Variants of a minibinder against a RelE/StbE family toxin

The target is a putative RelE/StbE family toxin from a toxin-antitoxin system of Rhizobiaceae, modeled with this sequence: MRVVFSRAARADLLTVGRHILEQNPARALPFMEELRSACMEITDMPHAFVELRLPRLTGVRRRPFGNYLIFYRIEDSTVQVMRILHGARDYARILRRMT

The starting design is a 94-residue minibinder: MKKEEFKKIYQELLEAEKKLPPEEQEKAKPNLFAGAAAAFVNPDGLEAFTEIKELSKGKSSKEVLEIAREVFKKYNFPESSIEKIVSILKMLIQ

Predicted structure:
Amino acid sequence: MRVVFSRAARADLLTVGRHILEQNPARALPFMEELRSACMEITDMPHAFVELRLPRLTGVRRRPFGNYLIFYRIEDSTVQVMRILHGARDYARILRRMT
Amino acid sequence: MKKEEFKKIYQELLEAEKKLPPEEQEKAKPNLFAGAAAAFVNPDGLEAFTEIKELSKGKSSKEVLEIAREVFKKYNFPESSIEKIVSILKMLIQ
């Protein structure tokens, strides 16, 4: 089983990484590696995390990681990471815009 | 390097990115992150990153990752830092 990052998720990763570089540069590389590892580890138990109950958005699950949420779904034996968003954001609204 | 010195370098990299055409700016963002992170880890990080950019012209993503690994070794980056930077680059440029 493979992990694939959407274009939006890659943009999210860059946003997270640049934010940390600005506030605490010593944490930027370690945090990004930890976040990458958390995404890769989803393949160990892909169905273990909570599935969202949002209109028009089926099969999307979220994994907590620090103050962030990793949003993903499972397609054709692939874990597709859709977004990586701060937990305080209105992610339901953000995710609805992706359709 | 100190946080304040790093912030100045990072702002200069951001300003250089803004001079690119808008569509090239999006493609350059992974490289800017990697370059800034490398500069923070090692005093020679900007020199290493510049060399990687030169050697990577016209190369595939796989070739770029191998070039990055070899150049970071040349500049005596710690092996653990090399693997982190390369892994993050792979995630961002794929």
């Amino acid at each position: 089983m493979r992990v694939v990052f959407s274009r939006a998720a890659r943009a999210d990763l860059l946003t997270v990484g640049r934010h940390i570089l600005e506030q605490n540069p010593a944490r930027a590389l370690p945090f990004m590696e930890e976040l990458r590892s958390a995404c890769m580890e989803i393949t160990d138990m892909p169905h273990a995390f909570v599935e969202l109950r949002l209109p028009r958005l089926t099969g999307v699950r979220r994994r907590p990681f620090g103050n962030y949420l990793i949003f993903y779904r499972i397609e054709d034996s692939t874990v597709q990471v859709m977004r990586i968003l701060h937990g305080a954001r209105d992610y339901a609204r953000i995710l609805r815009r992706m359709t | 390097m100190k946080k304040e010195e790093f912030k100045k370098i990072y702002q200069e990299l951001l300003e250089a990115e803004k001079k690119l055409p808008p569509e090239e700016q999006e493609k350059a963002k992974p490289n800017l992150f990697a370059g800034a992170a490398a500069a923070f880890v090692n005093p020679d990080g900007l020199e290493a990153f510049t060399e990687i950019k030169e050697l990577s012209k016209g190369k595939s993503s796989k070739e770029v990752l191998e070039i990055a690994r070899e150049v970071f070794k040349k500049y005596n980056f710690p092996e653990s830092s090399i693997e982190k930077i390369v892994s993050i680059l792979k995630m961002l440029i794929q």

The site is mostly helical. The target offers a nonpolar surface made of L13, L14, G17, L21, P25, A26, A28, L29 and M32, joined by F5 from a strand. Around these lie the arginines R10, R18 and R36, the acids E22 and E33, and Q23.

The starting binder meets this surface with three of its helices. Helix 1 sets K3, F6 and Y10 against the target stretch from L21 to P25. Helix 2 presents P30, F33, A37 and F40, while helix 5 supplies K84, I85, S87, I88, M91 and L92. In each round a variant is compared with the parent, the best design up to that point. All structures here are models, and the effects on binding are estimates that no experiment has tested.

Round 1. A37L gives a far better predicted binder. The alanine on helix 2 touches only target L29, whereas leucine reaches both A28 and L29. The larger aliphatic side chain probably fills nonpolar space that a methyl group leaves open. Nearby contacts shift as well: binder F33 gains target R18, and target L29 picks up binder K84 while losing I88. This variant becomes the parent.

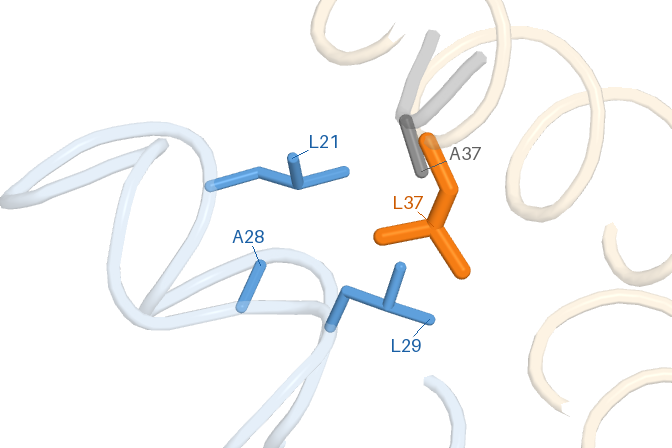
A37L beside target L21, A28 and L29, with the old side chain in gray, the new one in orange and target residues in blue. In every panel, a dashed line is a polar contact in that particular model; the discussion ignores those that don't recur across predictions.

Round 2. S87Y is strongly disfavored by the calculation. The serine on helix 5 rests against target R36, but with tyrosine the complex cannot be modeled reliably, so there are no new contacts to interpret. The ring may simply be too large for this position. Serine stays.

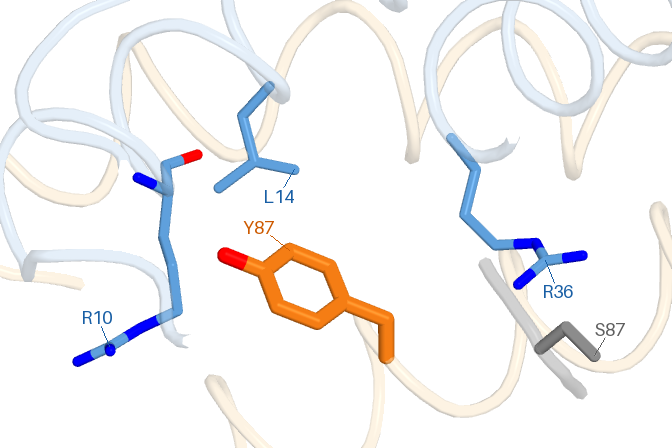
S87Y laid onto the parent's pose, with target R10, L14 and R36.

Round 3. S81N ranks better than the parent. Serine at this helix 5 position has no consistent contact with the target, and asparagine just grazes target L29. So light a touch hardly explains the gain, and an effect on the binder's own helix is also possible. N81 is carried forward alongside L37.

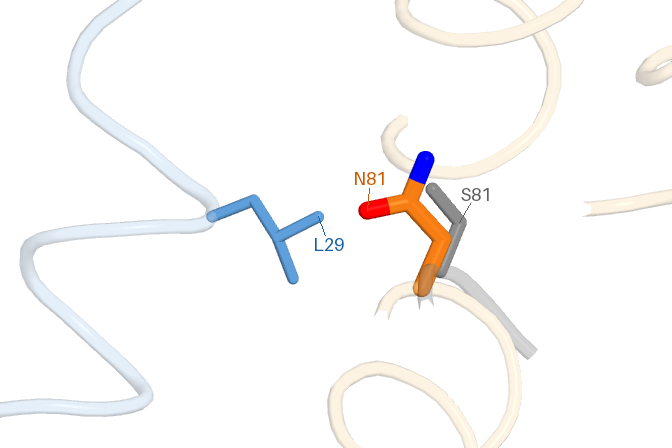
S81N next to target L29.

Round 4. G45A is predicted to weaken binding greatly. Neither residue makes a lasting contact with the target from this spot on helix 3, so the interface offers no explanation. The binder's fold may need glycine here, either for its backbone freedom or because there is no room for a methyl group. The substitution is dropped.

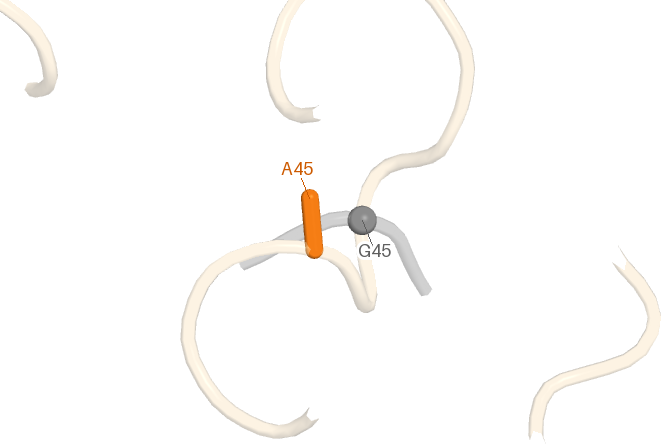
G45A in the binder, with no target residue close enough to be drawn.

Round 5. K3N leaves the ranking essentially unchanged. The lysine on helix 1 hydrogen-bonds to the backbone of target Q23 and lies against P25. Asparagine keeps the P25 contact but loses the hydrogen bond, which suggests that the bond contributes little. The parent keeps K3.

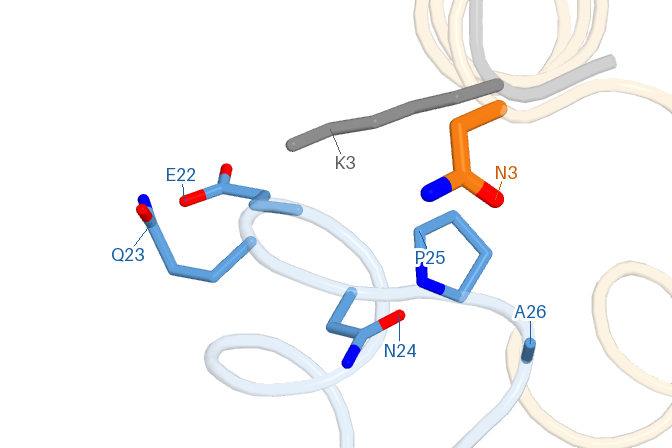
K3N with the target segment from E22 to A26.

Round 6. N81F makes a poorer predicted binder. Phenylalanine settles against target L29, which asparagine only brushes, but binder K84 and I85 both lose their contact with that leucine. The ring seems to gain its place at the expense of its neighbors on helix 5. Asparagine is retained.

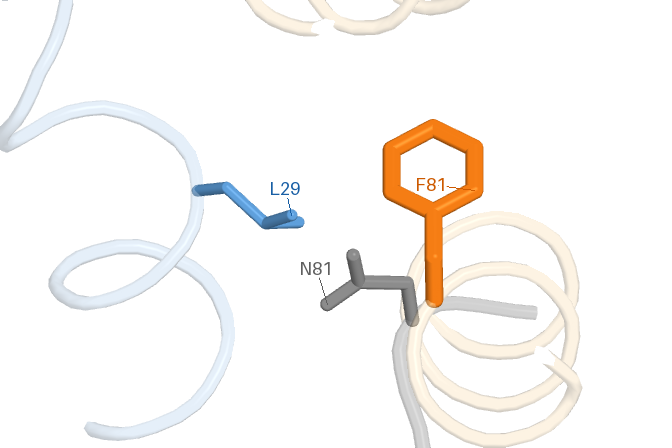
N81F beside target L29.

Round 7. Y10D+N31Y is computed to be favorable. On helix 1, the tyrosine's packing against target L21 and E22 gives way to a salt bridge between aspartate and target R18. Binder K29 also no longer holds its positive charge close to that arginine. Position 31, on helix 2, has no persistent target contact before or after. Better charge matching around R18 is a plausible cause, although the effects of the two substitutions cannot be separated. Both enter the parent.

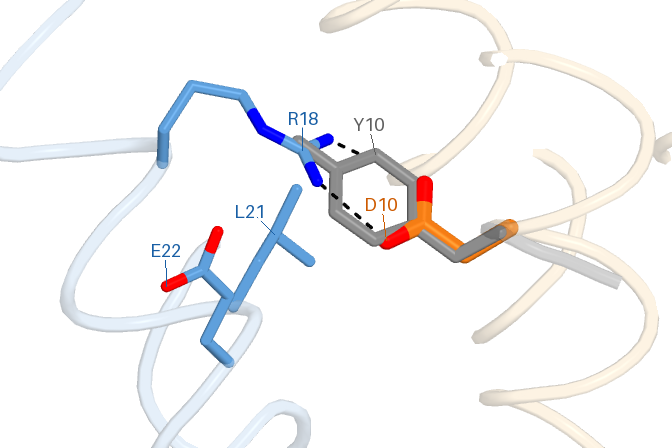
Y10D with target R18, L21 and E22.

Round 8. F40S+K84D ranks level with the parent. Serine at 40 still touches target P25 but gives up A26. Aspartate at 84 keeps the lysine's contacts with target L29 and E33, though it now places a negative charge beside that glutamate. Elsewhere, binder V41 and N81 come to lie against target L29, and binder Q94 hydrogen-bonds to the backbone of target F5. These gains and losses may cancel, or each may be minor. Neither substitution is kept.

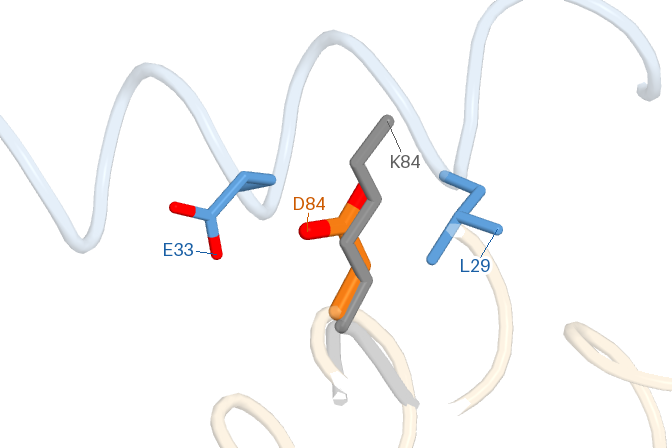
K84D near target L29 and E33.

Round 9. K3Q is neutral in the calculation. Like asparagine, glutamine stays against target P25 without the hydrogen bond to the Q23 backbone. This supports the idea that the bond is dispensable, as hydrogen bonds often are when water can take their place. The parent is unchanged.

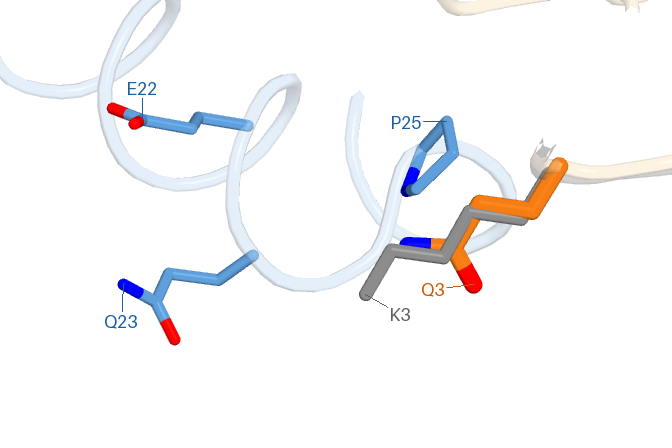
K3Q alongside target E22, Q23 and P25.

Round 10. L14F in the binder has no appreciable effect on predicted binding. This helix 1 leucine only skims target R18, and phenylalanine finds no stable contact at all. The position appears peripheral, with nothing to gain from the larger ring, and leucine remains.

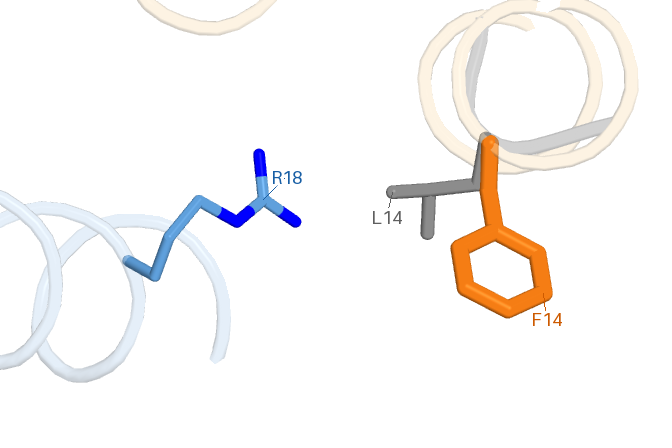
Binder L14F with target R18.

Round 11. F40L ranks about the same as the parent. Phenylalanine on helix 2 covers target P25 and A26, while leucine reaches only P25. Neither the aromatic ring nor the A26 contact seems to count for much. The substitution is not adopted.

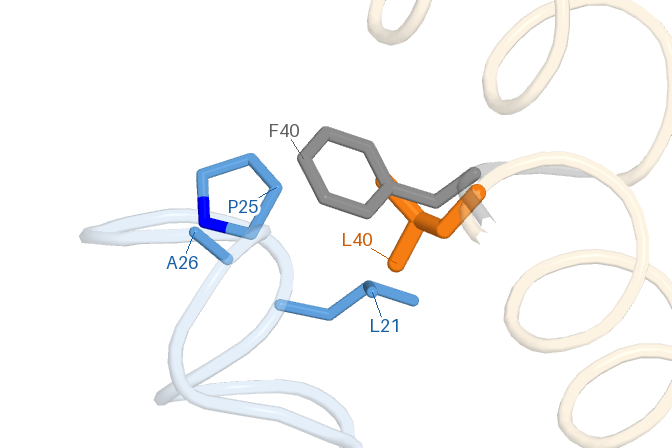
F40L near target L21, P25 and A26.

Round 12. F40Q is neither favored nor disfavored. Glutamine preserves the contacts with target P25 and A26, and neighboring binder V41 picks up target L29. That a polar side chain serves about as well suggests that position 40 does not depend on hydrophobic burial. The parent retains F40.

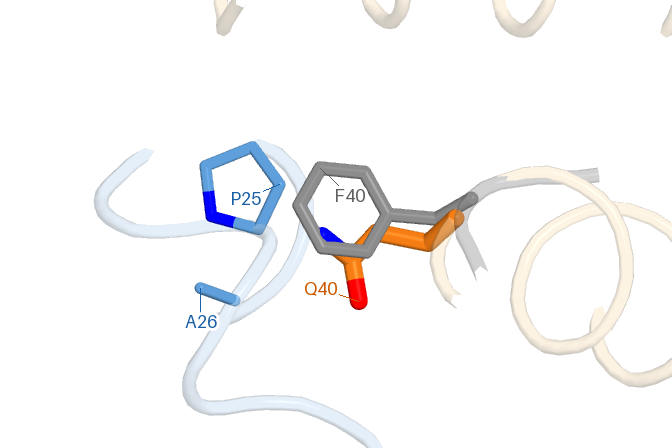
F40Q beside target P25 and A26.

Round 13. F6M is predicted to weaken binding. The phenylalanine on helix 1 spans target L21 and P25, but methionine holds only P25. Both side chains are nonpolar, so the difference probably lies in shape, with a broad, rigid ring covering L21 where a flexible chain does not. F6 stays.

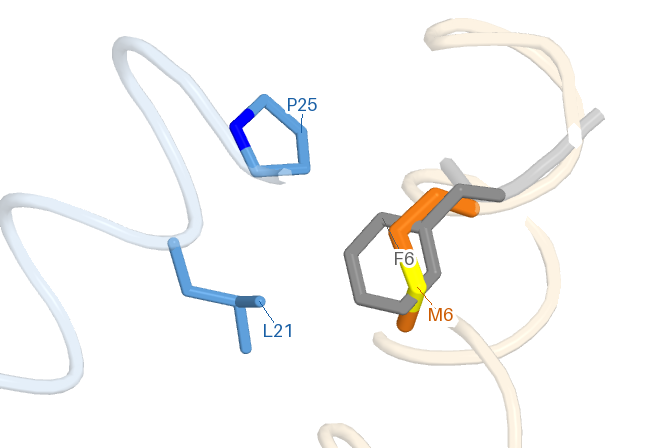
F6M with target L21 and P25.

Round 14. A36E makes no real difference to the ranking. The alanine on helix 2 lightly touches target R18 and L21, whereas glutamate forms a salt bridge with R18 and lies along L21. Since binder D10 already pairs with that arginine in the parent, a second acid may add too little to repay the cost of shedding its water. Alanine is kept.

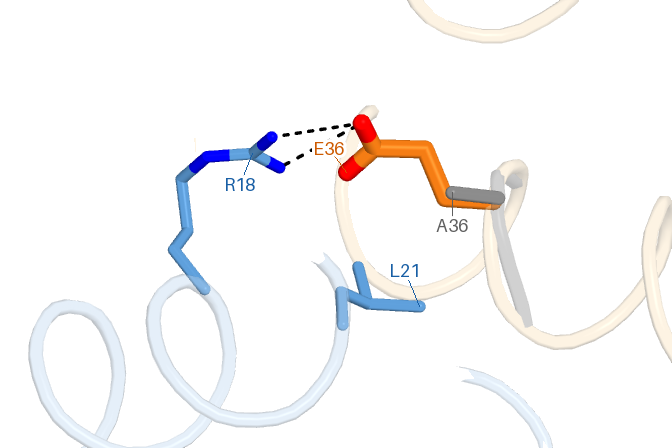
A36E next to target R18 and L21.

Round 15. D10Y+K29M is computed to be unfavorable. The restored tyrosine regains target L21 and E22 and hydrogen-bonds to R18, but the salt bridge is gone. Methionine at 29 lies against target L14 and R18, where lysine only grazes L14, and binder E26 gains a salt bridge with target R7. These added contacts do not save the variant. Because Y31 is still present, the result fits the view that D10 helps in round 7, but K29M could carry its own penalty. The parent keeps D10 and K29.

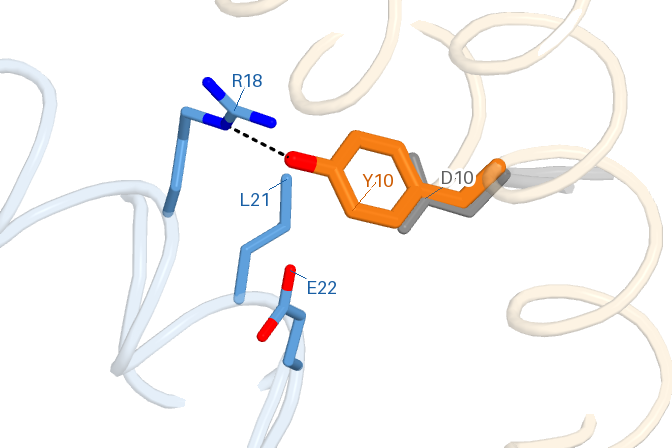
D10Y among target R18, L21 and E22.

Round 16. F33E ranks far worse. In the parent, this helix 2 phenylalanine sits at the heart of the interface, against target L14, G17, R18, L21 and M32. Glycine's lack of a side chain presumably lets the ring come close to the target helix. With glutamate, no trustworthy model of the complex emerges. The likely reason is that a charge replaces the ring in largely nonpolar surroundings, a cost that nearby R18 cannot offset. F33 is retained.

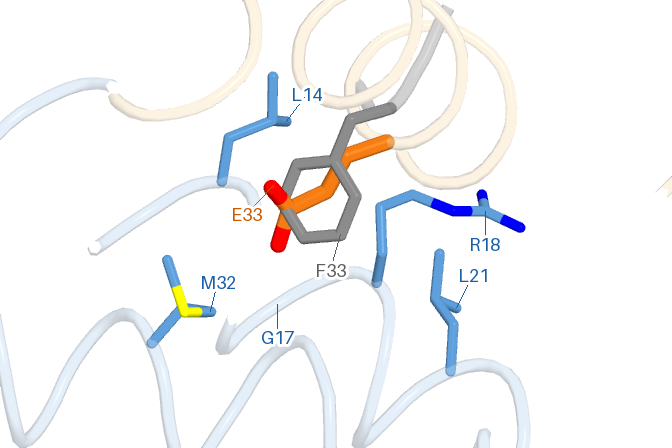
F33E laid onto the parent's pose, with target L14, G17, R18, L21 and M32.

Round 17. F40L+S87D is predicted to bind about as well as the parent. Leucine again keeps target P25 and loses A26. Aspartate at 87 maintains the contact with target R36 and adds a salt bridge to it, but also sits near target E33, so attraction and repulsion may balance. Since F40L alone is neutral, S87D is probably close to neutral too. Neither is carried forward.

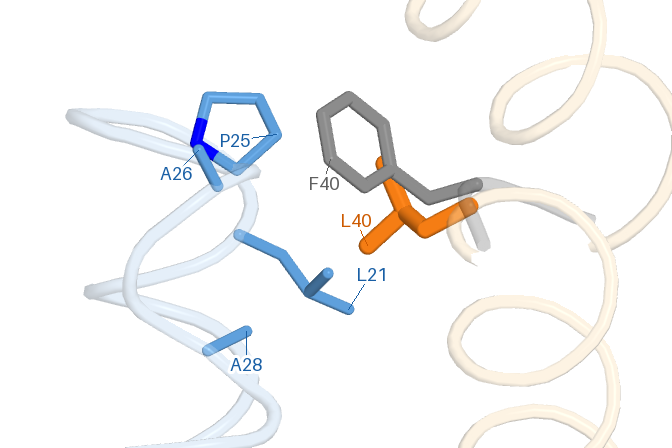
F40L with target L21, P25, A26 and A28.

The best design of the series is the parent established in round 7, which carries Y10D+N31Y+A37L+S81N. It ranks far better than the start, and its interface is predicted with confidence.

Its sequence is: MKKEEFKKIDQELLEAEKKLPPEEQEKAKPYLFAGALAAFVNPDGLEAFTEIKELSKGKSSKEVLEIAREVFKKYNFPESNIEKIVSILKMLIQ

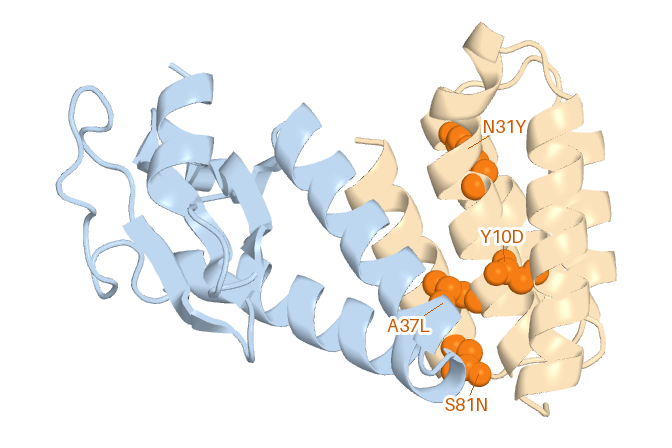
The whole final complex, with the target in pale blue, the binder in pale orange and the side chains that differ from the start as orange spheres.

For this target, the predictions favor a closely fitted nonpolar core. That means phenylalanine at binder position 33 over target G17 and its neighbors, leucine in preference to alanine at 37 against target A28 and L29, and phenylalanine at 6 across target L21 and P25. Binder P30, I85, I88, M91 and L92 complete the nonpolar face in the model, although none is varied here. Beside the core, an acid at 10 facing target R18 appears helpful, with the caveat that it is only tested together with other substitutions. At 81, asparagine is preferred to both serine and phenylalanine.

Binder positions 3, 14 and 40 tolerate the replacements tried, and extra salt bridges from 36 or 87 bring no evident predicted gain. The calculations argue against an acid at 33, methionine at 6, bulky rings at 81 or 87, and even the small step from glycine to alanine at 45, away from the interface.